Fitting a nanobody to a cold-shock domain

The site on this CSD domain-containing protein from Chondromyces poses a problem of mixed chemistry. Its strands expose aromatic and aliphatic side chains among charged and polar ones, so a binder must cover greasy surface without stranding polar groups away from water.

Target sequence: MATGTVFYFSKDKGMGVIKQDGDDAQVRVLAADIEEPETKHLITGQKVEFEVSAGAEALRALNVRVV

Starting nanobody (VHH): QVQLQESGGGLVQAGGSLRLSCAASERSFDIENTGWFRQGPGKEREFAAAINESEGSTYYADSVKGRFTISRDNDKNTVYLQMNSLKPDDTAVYYCAALYTRRRGRGRRSTLEVYWGQGTQVTVSS

Structure prediction before any mutation:
């Protein structure tokens, strides 16, 4: 389990970028991987918990939850 | 290549103000968000503020709301962070970050790239 802060999220594109805590790496997030019950988008500045997975071009955030 | 140049850091008394600047060297890419992160002594780098280029929406961490203001000057391709009512806890290295979308043509996948500045030290004395 990892934590971070949302730097960007586009509702139109269904994707965004999270800045991971403790590691300066950026992590990609997709709307489909957001575990919020009512919304499939994030807002810049939100604190999140997630699992990190290796993607084709970048790290991916899975099971993303706002905390 | 995009390079970010930060300026405006320094030593200031508690209650004082500073204005940080972040200038981008490249204007041919679309900037989605520009923001500031900070890292205090013994702390993790944390989000402070960001501005969305197309919408102009601004976002702030709870710890700086009401005291910091982020703005953009499109004529100078520069983002500013106005920091008022500074506290010793605001002492940190402040990093500018810019998120670029590199378009590859109509209907093609966009790439998201984050670029970081080198950081500028802000020290708030009591």
């Amino acid at each position: 389990m990892a934590t971070g802060t949302v730097f960007y999220f586009s509702k139109d594109k269904g994707m965004g970028v999270i800045k991971q805590d403790g590691d300066d790496a950026q992590v990609r997030v997709l709307a489909a991987d957001i575990e919020e019950p009512e919304t499939k988008h994030l807002i810049t500045g939100q604190k999140v918990e997630f699992e990190v997975s290796a993607g084709a071009e970048a790290l991916r955030a899975l099971n993303v939850r706002v905390v | 290549q995009v390079q970010l140049q930060e300026s405006g850091g320094g030593l200031v008394q508690a209650g004082g103000s500073l204005r940080l600047s972040c200038a981008a060297s490249e204007r041919s890419f679309d900037i989605e968000n520009t923001g500031w992160f900070r890292q205090g002594p013994g702390k993790e780098r944390e989000f402070a503020a960001a501005i969305n280029e197309s919408e102009g929406s601004t976002y702030y961490a709870d710890s700086v709301k009401g005291r910091f203001t982020i703005s953009r000057d499109n004529d100078k391709n520069t983002v500013y962070l106005q920091m008022n009512s500074l506290k010793p806890d605001d002492t940190a290295v402040y990093y500018c970050a810019a998120l670029y979308t590199r378009r590859r043509g109509r209907g093609r996948r966009s790439t998201l790239e984050v670029y970081w500045g080198q950081g500028t030290q802000v020290t708030v004395s009591s």

Numbering is sequential along each chain, not by an antibody scheme. All structures and binding effects here, however plausible, are computed and have not been measured.

At the start, the nanobody's CDR1, CDR3 and framework surround target F7 and Y8, while CDR2 meets the loop bearing target I43 and T44. Every mutation is in the nanobody, and each candidate is compared with the parent sequence, the best design so far.

1. Y59T/A98M/L112Y is predicted to impair binding. In the parent, Y59 of CDR2 rests on target I43 and T44, while in CDR3 A98 grazes target F7 and L112 covers target Y8, M15 and V17. The candidate has no reliable modelled pose, so the cause is unclear.

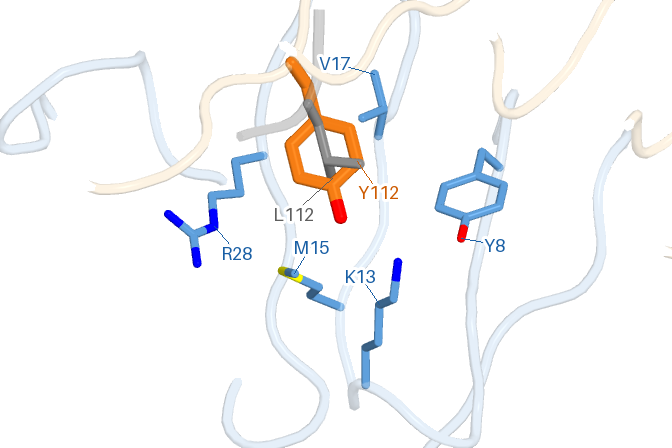
L112Y near target Y8, M15 and V17, with the old side chain gray, the new one orange and target residues blue. Dashes in these pictures mark polar contacts in a single prediction; the text counts only contacts that most of the models share.

2. L99S/L112M leaves predicted affinity about the same. In CDR3, the small serine keeps target F7 but gives up Y8 and V17. M112 trades target V17 for G16, and binder V114 picks up V17, perhaps compensating. The parent stays.

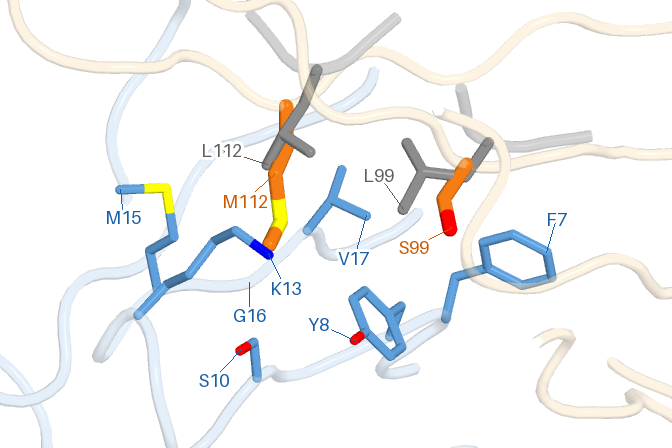
L112M and L99S beside target F7, Y8, M15, G16 and V17.

3. With L99A/L112F, predicted affinity is higher. A99 touches only target F7, and binder V114 again reaches target V17. F112 keeps the leucine's partners and adds target S10, K13 and G16. Its broad ring plausibly suits this patch, though the mutations are not tested separately. Binder E32 loses its salt bridge to target K13, and binder E44 no longer lies close to the like-charged target D21. This candidate becomes the parent.

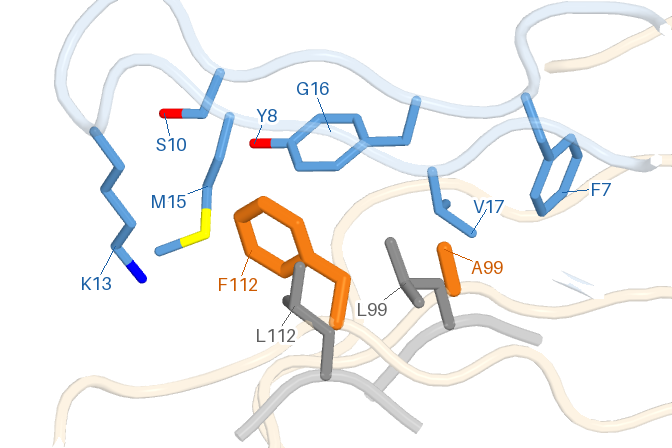
L112F and L99A with target F7, Y8, S10, K13, M15 and V17.

4. S110D/F112L/E113T, all in CDR3, is predicted to be tolerated, without gain. Leucine gives up target S10 and K13, but D110 forms a salt bridge with that lysine, as does binder E32. Position 113 still only brushes target Q26. Charge pairing may offset the lost packing, and the parent is unchanged.

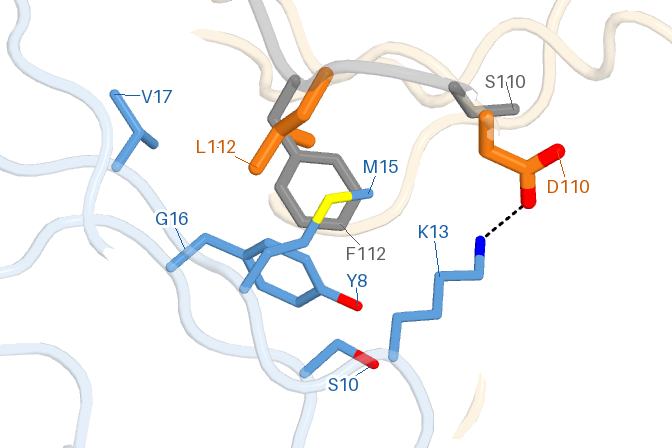
F112L and S110D near target Y8, S10, K13 and M15.

5. E32R/N33L is predicted to be severely damaging. In the parent's CDR1, E32 hydrogen-bonds to target Y8, and N33 to target T44 and the F7 backbone. Leucine cannot make such bonds, and arginine would bring positive charge near target K13. Either may matter, but no trustworthy pose emerges to show it.

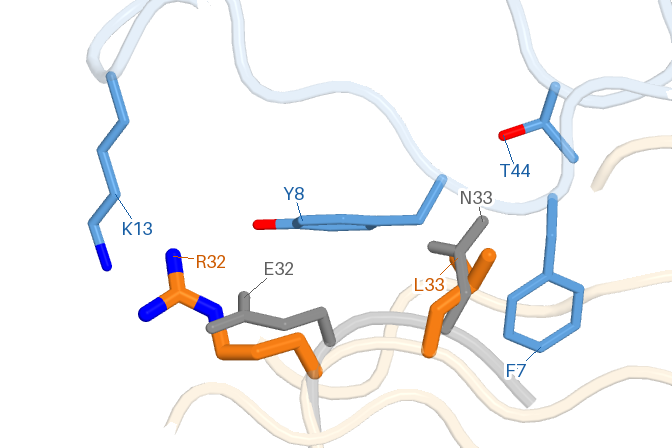
N33L and E32R among target F7, Y8, K13 and T44.

6. Predicted affinity is far lower for Y59L/A99L/V114D. The parent's V114 lies against target F7, V17 and Q26, a largely nonpolar setting where a carboxylate would probably be costly to bury. With the other mutations present and the pose uncertain, this remains an inference.

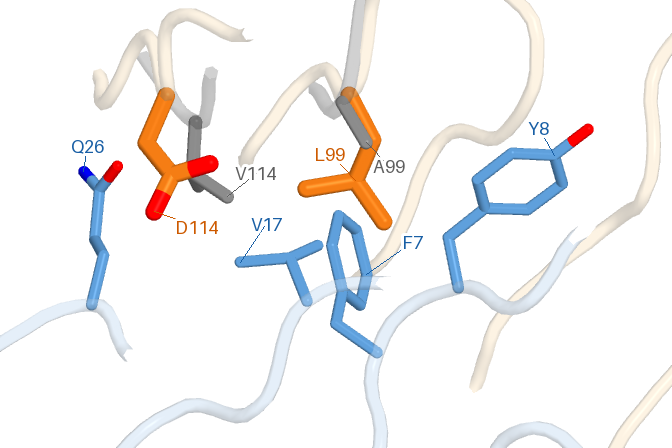
V114D and A99L, laid onto the parent's pose, near target F7, Y8, V17 and Q26.

7. E32W/R104K makes little difference to predicted binding. Tryptophan lies against target Y8 without the hydrogen bond, and K104 in CDR3 loses arginine's salt bridge to target E57. Meanwhile binder A99 reaches target Y8, and binder T111 hydrogen-bonds to target R28. Gains and losses may cancel; the parent is retained.

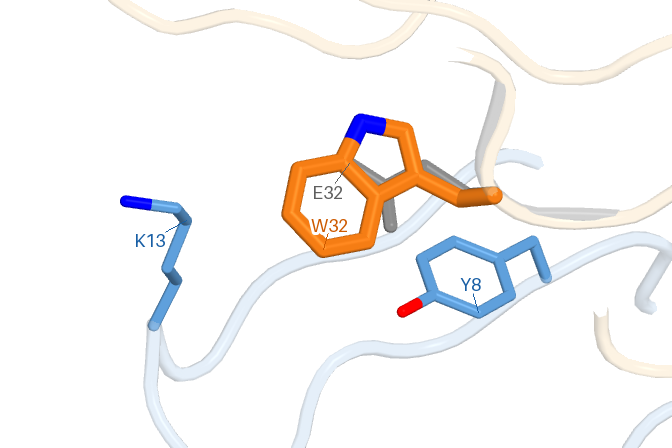
E32W beside target Y8 and K13.

8. For N33T/T34I in CDR1, predicted affinity is lower. T33 still touches target F7 and Y8 but loses the hydrogen bonds to T44 and the F7 backbone, perhaps because it is too short. I34 loses threonine's faint contact with target F7. The missing bonds are the likelier explanation.

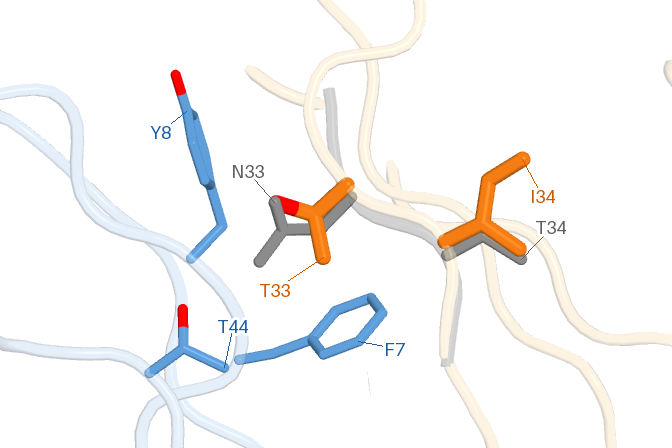
N33T and T34I near target F7, Y8 and T44.

9. G35R/S110G/F112S is predicted to impair binding greatly. Serine removes the ring that spans target Y8, M15 and V17, arginine adds bulk and charge in CDR1 beside target F7, and glycine may loosen CDR3. No dependable pose is available to separate these possibilities.

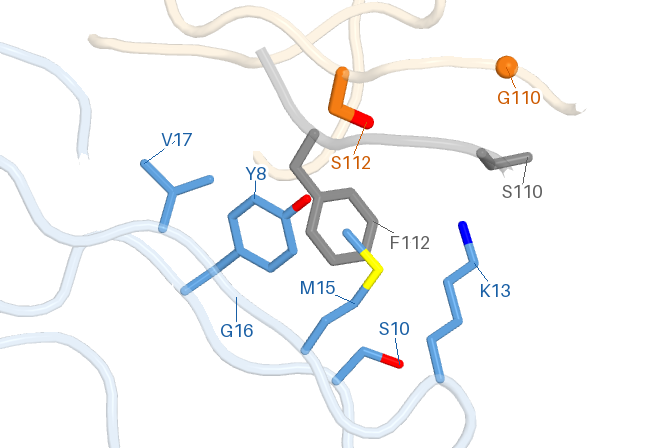
F112S and S110G with target Y8, K13, M15 and V17.

10. S110E/V114I is predicted to be advantageous. Where serine hardly reached target K13, glutamate lies along it and forms a salt bridge. I114 keeps valine's contacts, including the backbone hydrogen bond to target Q26, and extends to target K19. Binder F47 also gains target F7, and binder A99 gains target Y8. Charge pairing and fuller packing may both contribute, and the pair is carried forward.

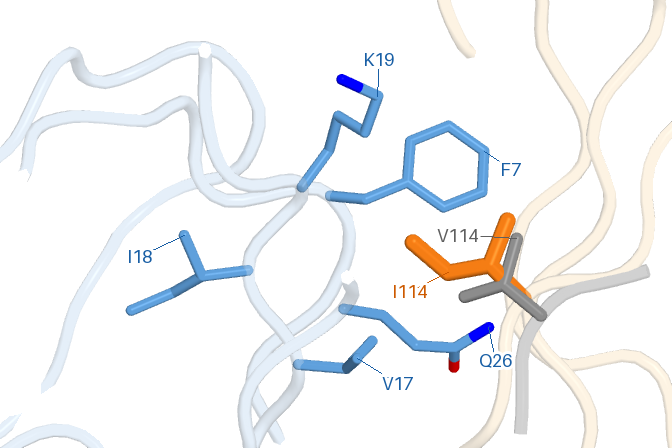
V114I against target F7, V17, K19 and Q26.

11. T34M/Y100Q/T101L is predicted to improve binding. In CDR3, L101 now rests against target K13, whose long hydrocarbon stem can accept a nonpolar neighbor. M34 only skims target F7, position 100 has no lasting target contact before or after, and binder F112 loses target G16. These contacts explain little of the gain. The candidate is the new parent.

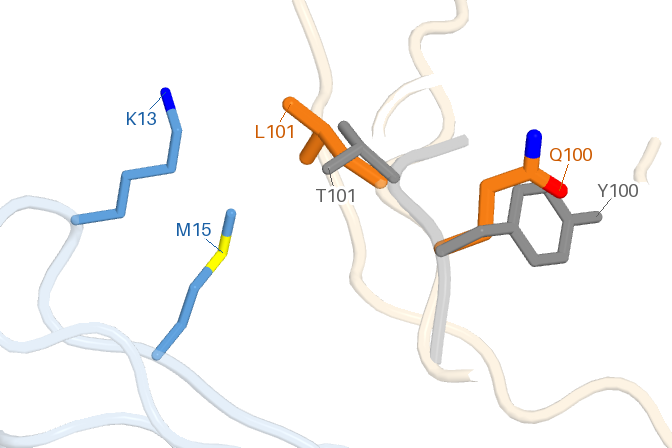
T101L and Y100Q near target K13 and M15.

12. E32L/A97M gives much lower predicted affinity. L32 loses target Y8, and although M97 in CDR3 still touches target F7, the pose shifts. CDR2 gains contacts around target T44 to Q46, while binder N33 leaves target F7 and binder F37 leaves target K19. The longer side chain at 97 may push the nanobody out of register.

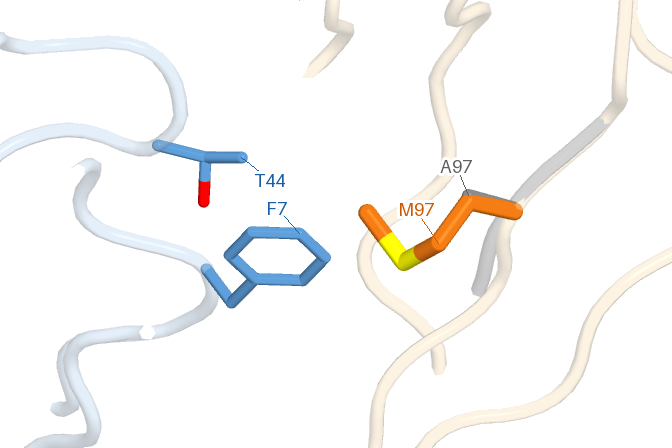
A97M near target F7 and T44, with the old binder laid onto the new pose.

13. A98V/L101V has no appreciable effect on predicted affinity, and the parent stands. V98, like alanine, only grazes target F7. The shorter V101 loses target K13, which suggests that this contact alone does not account for the gain in candidate 11.

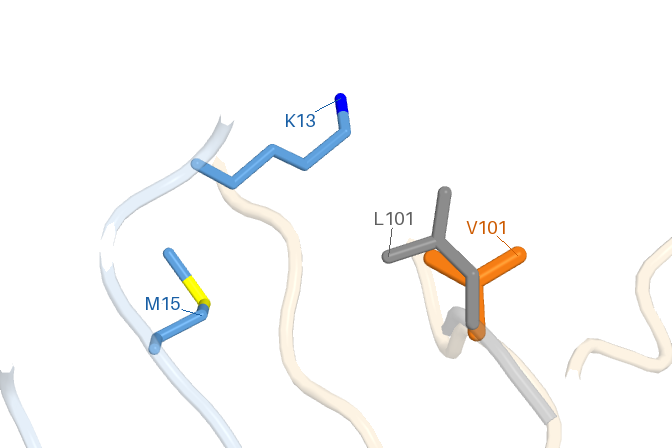
L101V beside target K13 and M15.

14. N33L/N52Q/A97F is predicted to be highly damaging. L33 touches target Y8 and T44 but loses F7 and asparagine's hydrogen bonds, and binder E32 loses its bond to target Y8. Q52 in CDR2 remains marginal, while F97 still meets target F7. Lost polar anchoring, crowding at 97, or both could be responsible.

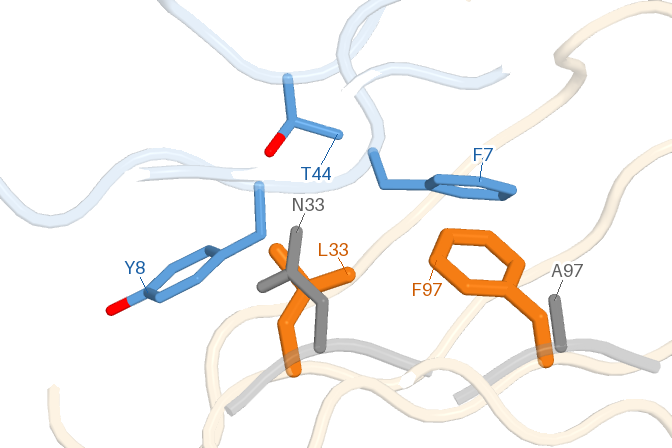
N33L and A97F with target F7, Y8 and T44.

15. Predicted binding holds roughly level with Y59R/F112Y, so the parent stays. Arginine's long chain covers target I43 and T44 as tyrosine did, and Y112 matches phenylalanine's contacts, though binder F47 loses target F7. In hindsight, tyrosine at 112 is unlikely to be the sole problem in candidate 1.

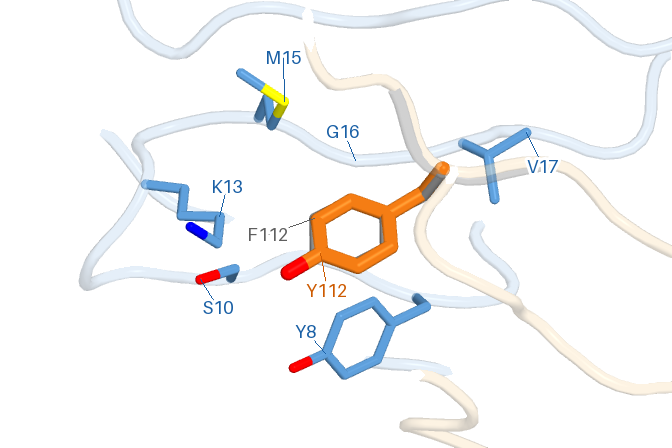
F112Y over target Y8, S10, K13, M15 and V17.

16. E32D/F112Y is predicted to be neutral and is not adopted. The shorter aspartate touches target Y8 without a hydrogen bond, so that bond again appears dispensable. Y112 keeps the ring's contacts and adds target G16, while binder F47 loses target F7.

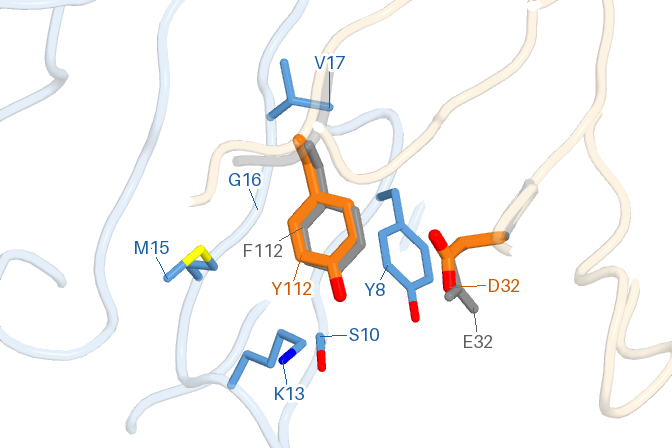
F112Y and E32D near target Y8, K13, M15 and G16.

17. With Y59L/A98G, predicted affinity is much lower. Leucine keeps target T44 but loses I43, and G98 still barely meets target F7. Elsewhere, binder N33 and F47 lose target F7, binder E32 loses its bond to target Y8, and binder R109 approaches the like-charged target R28. Shorter reach at 59 or a more flexible CDR3 base could be disturbing the wider interface.

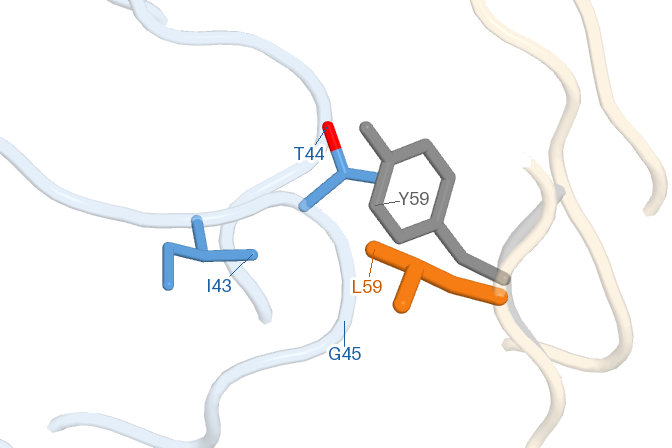
Y59L beside target I43, T44 and G45.

The best design overall is candidate 11, which carries T34M/L99A/Y100Q/T101L/S110E/L112F/V114I. Its predicted affinity is far higher than the starting nanobody's, and its interface is modelled with confidence.

Final sequence: QVQLQESGGGLVQAGGSLRLSCAASERSFDIENMGWFRQGPGKEREFAAAINESEGSTYYADSVKGRFTISRDNDKNTVYLQMNSLKPDDTAVYYCAAAQLRRRGRGRRETFEIYWGQGTQVTVSS

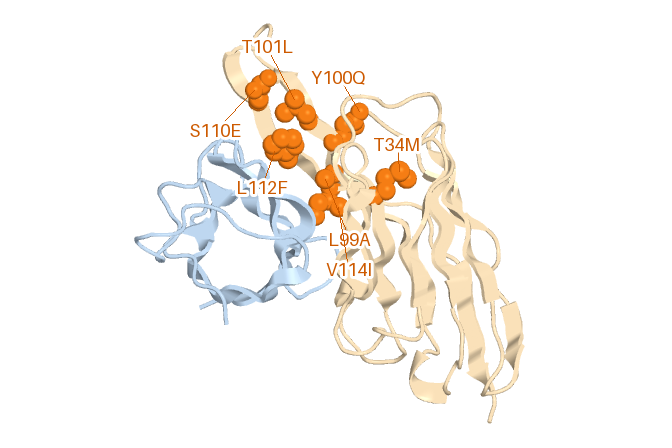
The final complex, with the target pale blue, the binder pale orange and side chains that differ from the start as orange spheres.

The predictions favor a nonpolar cover over target F7, Y8, M15 and V17, edged by polar anchors. On the binder, that means an aromatic ring at 112, isoleucine at 114 and small residues at 97 and 99, supported by framework F37, F47 and W116. They favor N33 for its hydrogen bonds to target T44 and the F7 backbone, and a long side chain at 59, tyrosine or arginine, across target I43 and T44. Glutamate at 110 pairs with target K13, while binder R45 and R109 pair with target D24 and E57. Position 32 is more permissive, with glutamate, aspartate and tryptophan all keeping contact with target Y8.

The predictions argue against replacing N33, enlarging 97, shortening 59, or placing arginine at 35, serine at 112 or aspartate at 114. Each of these appears only alongside other mutations, so its individual cost remains an inference.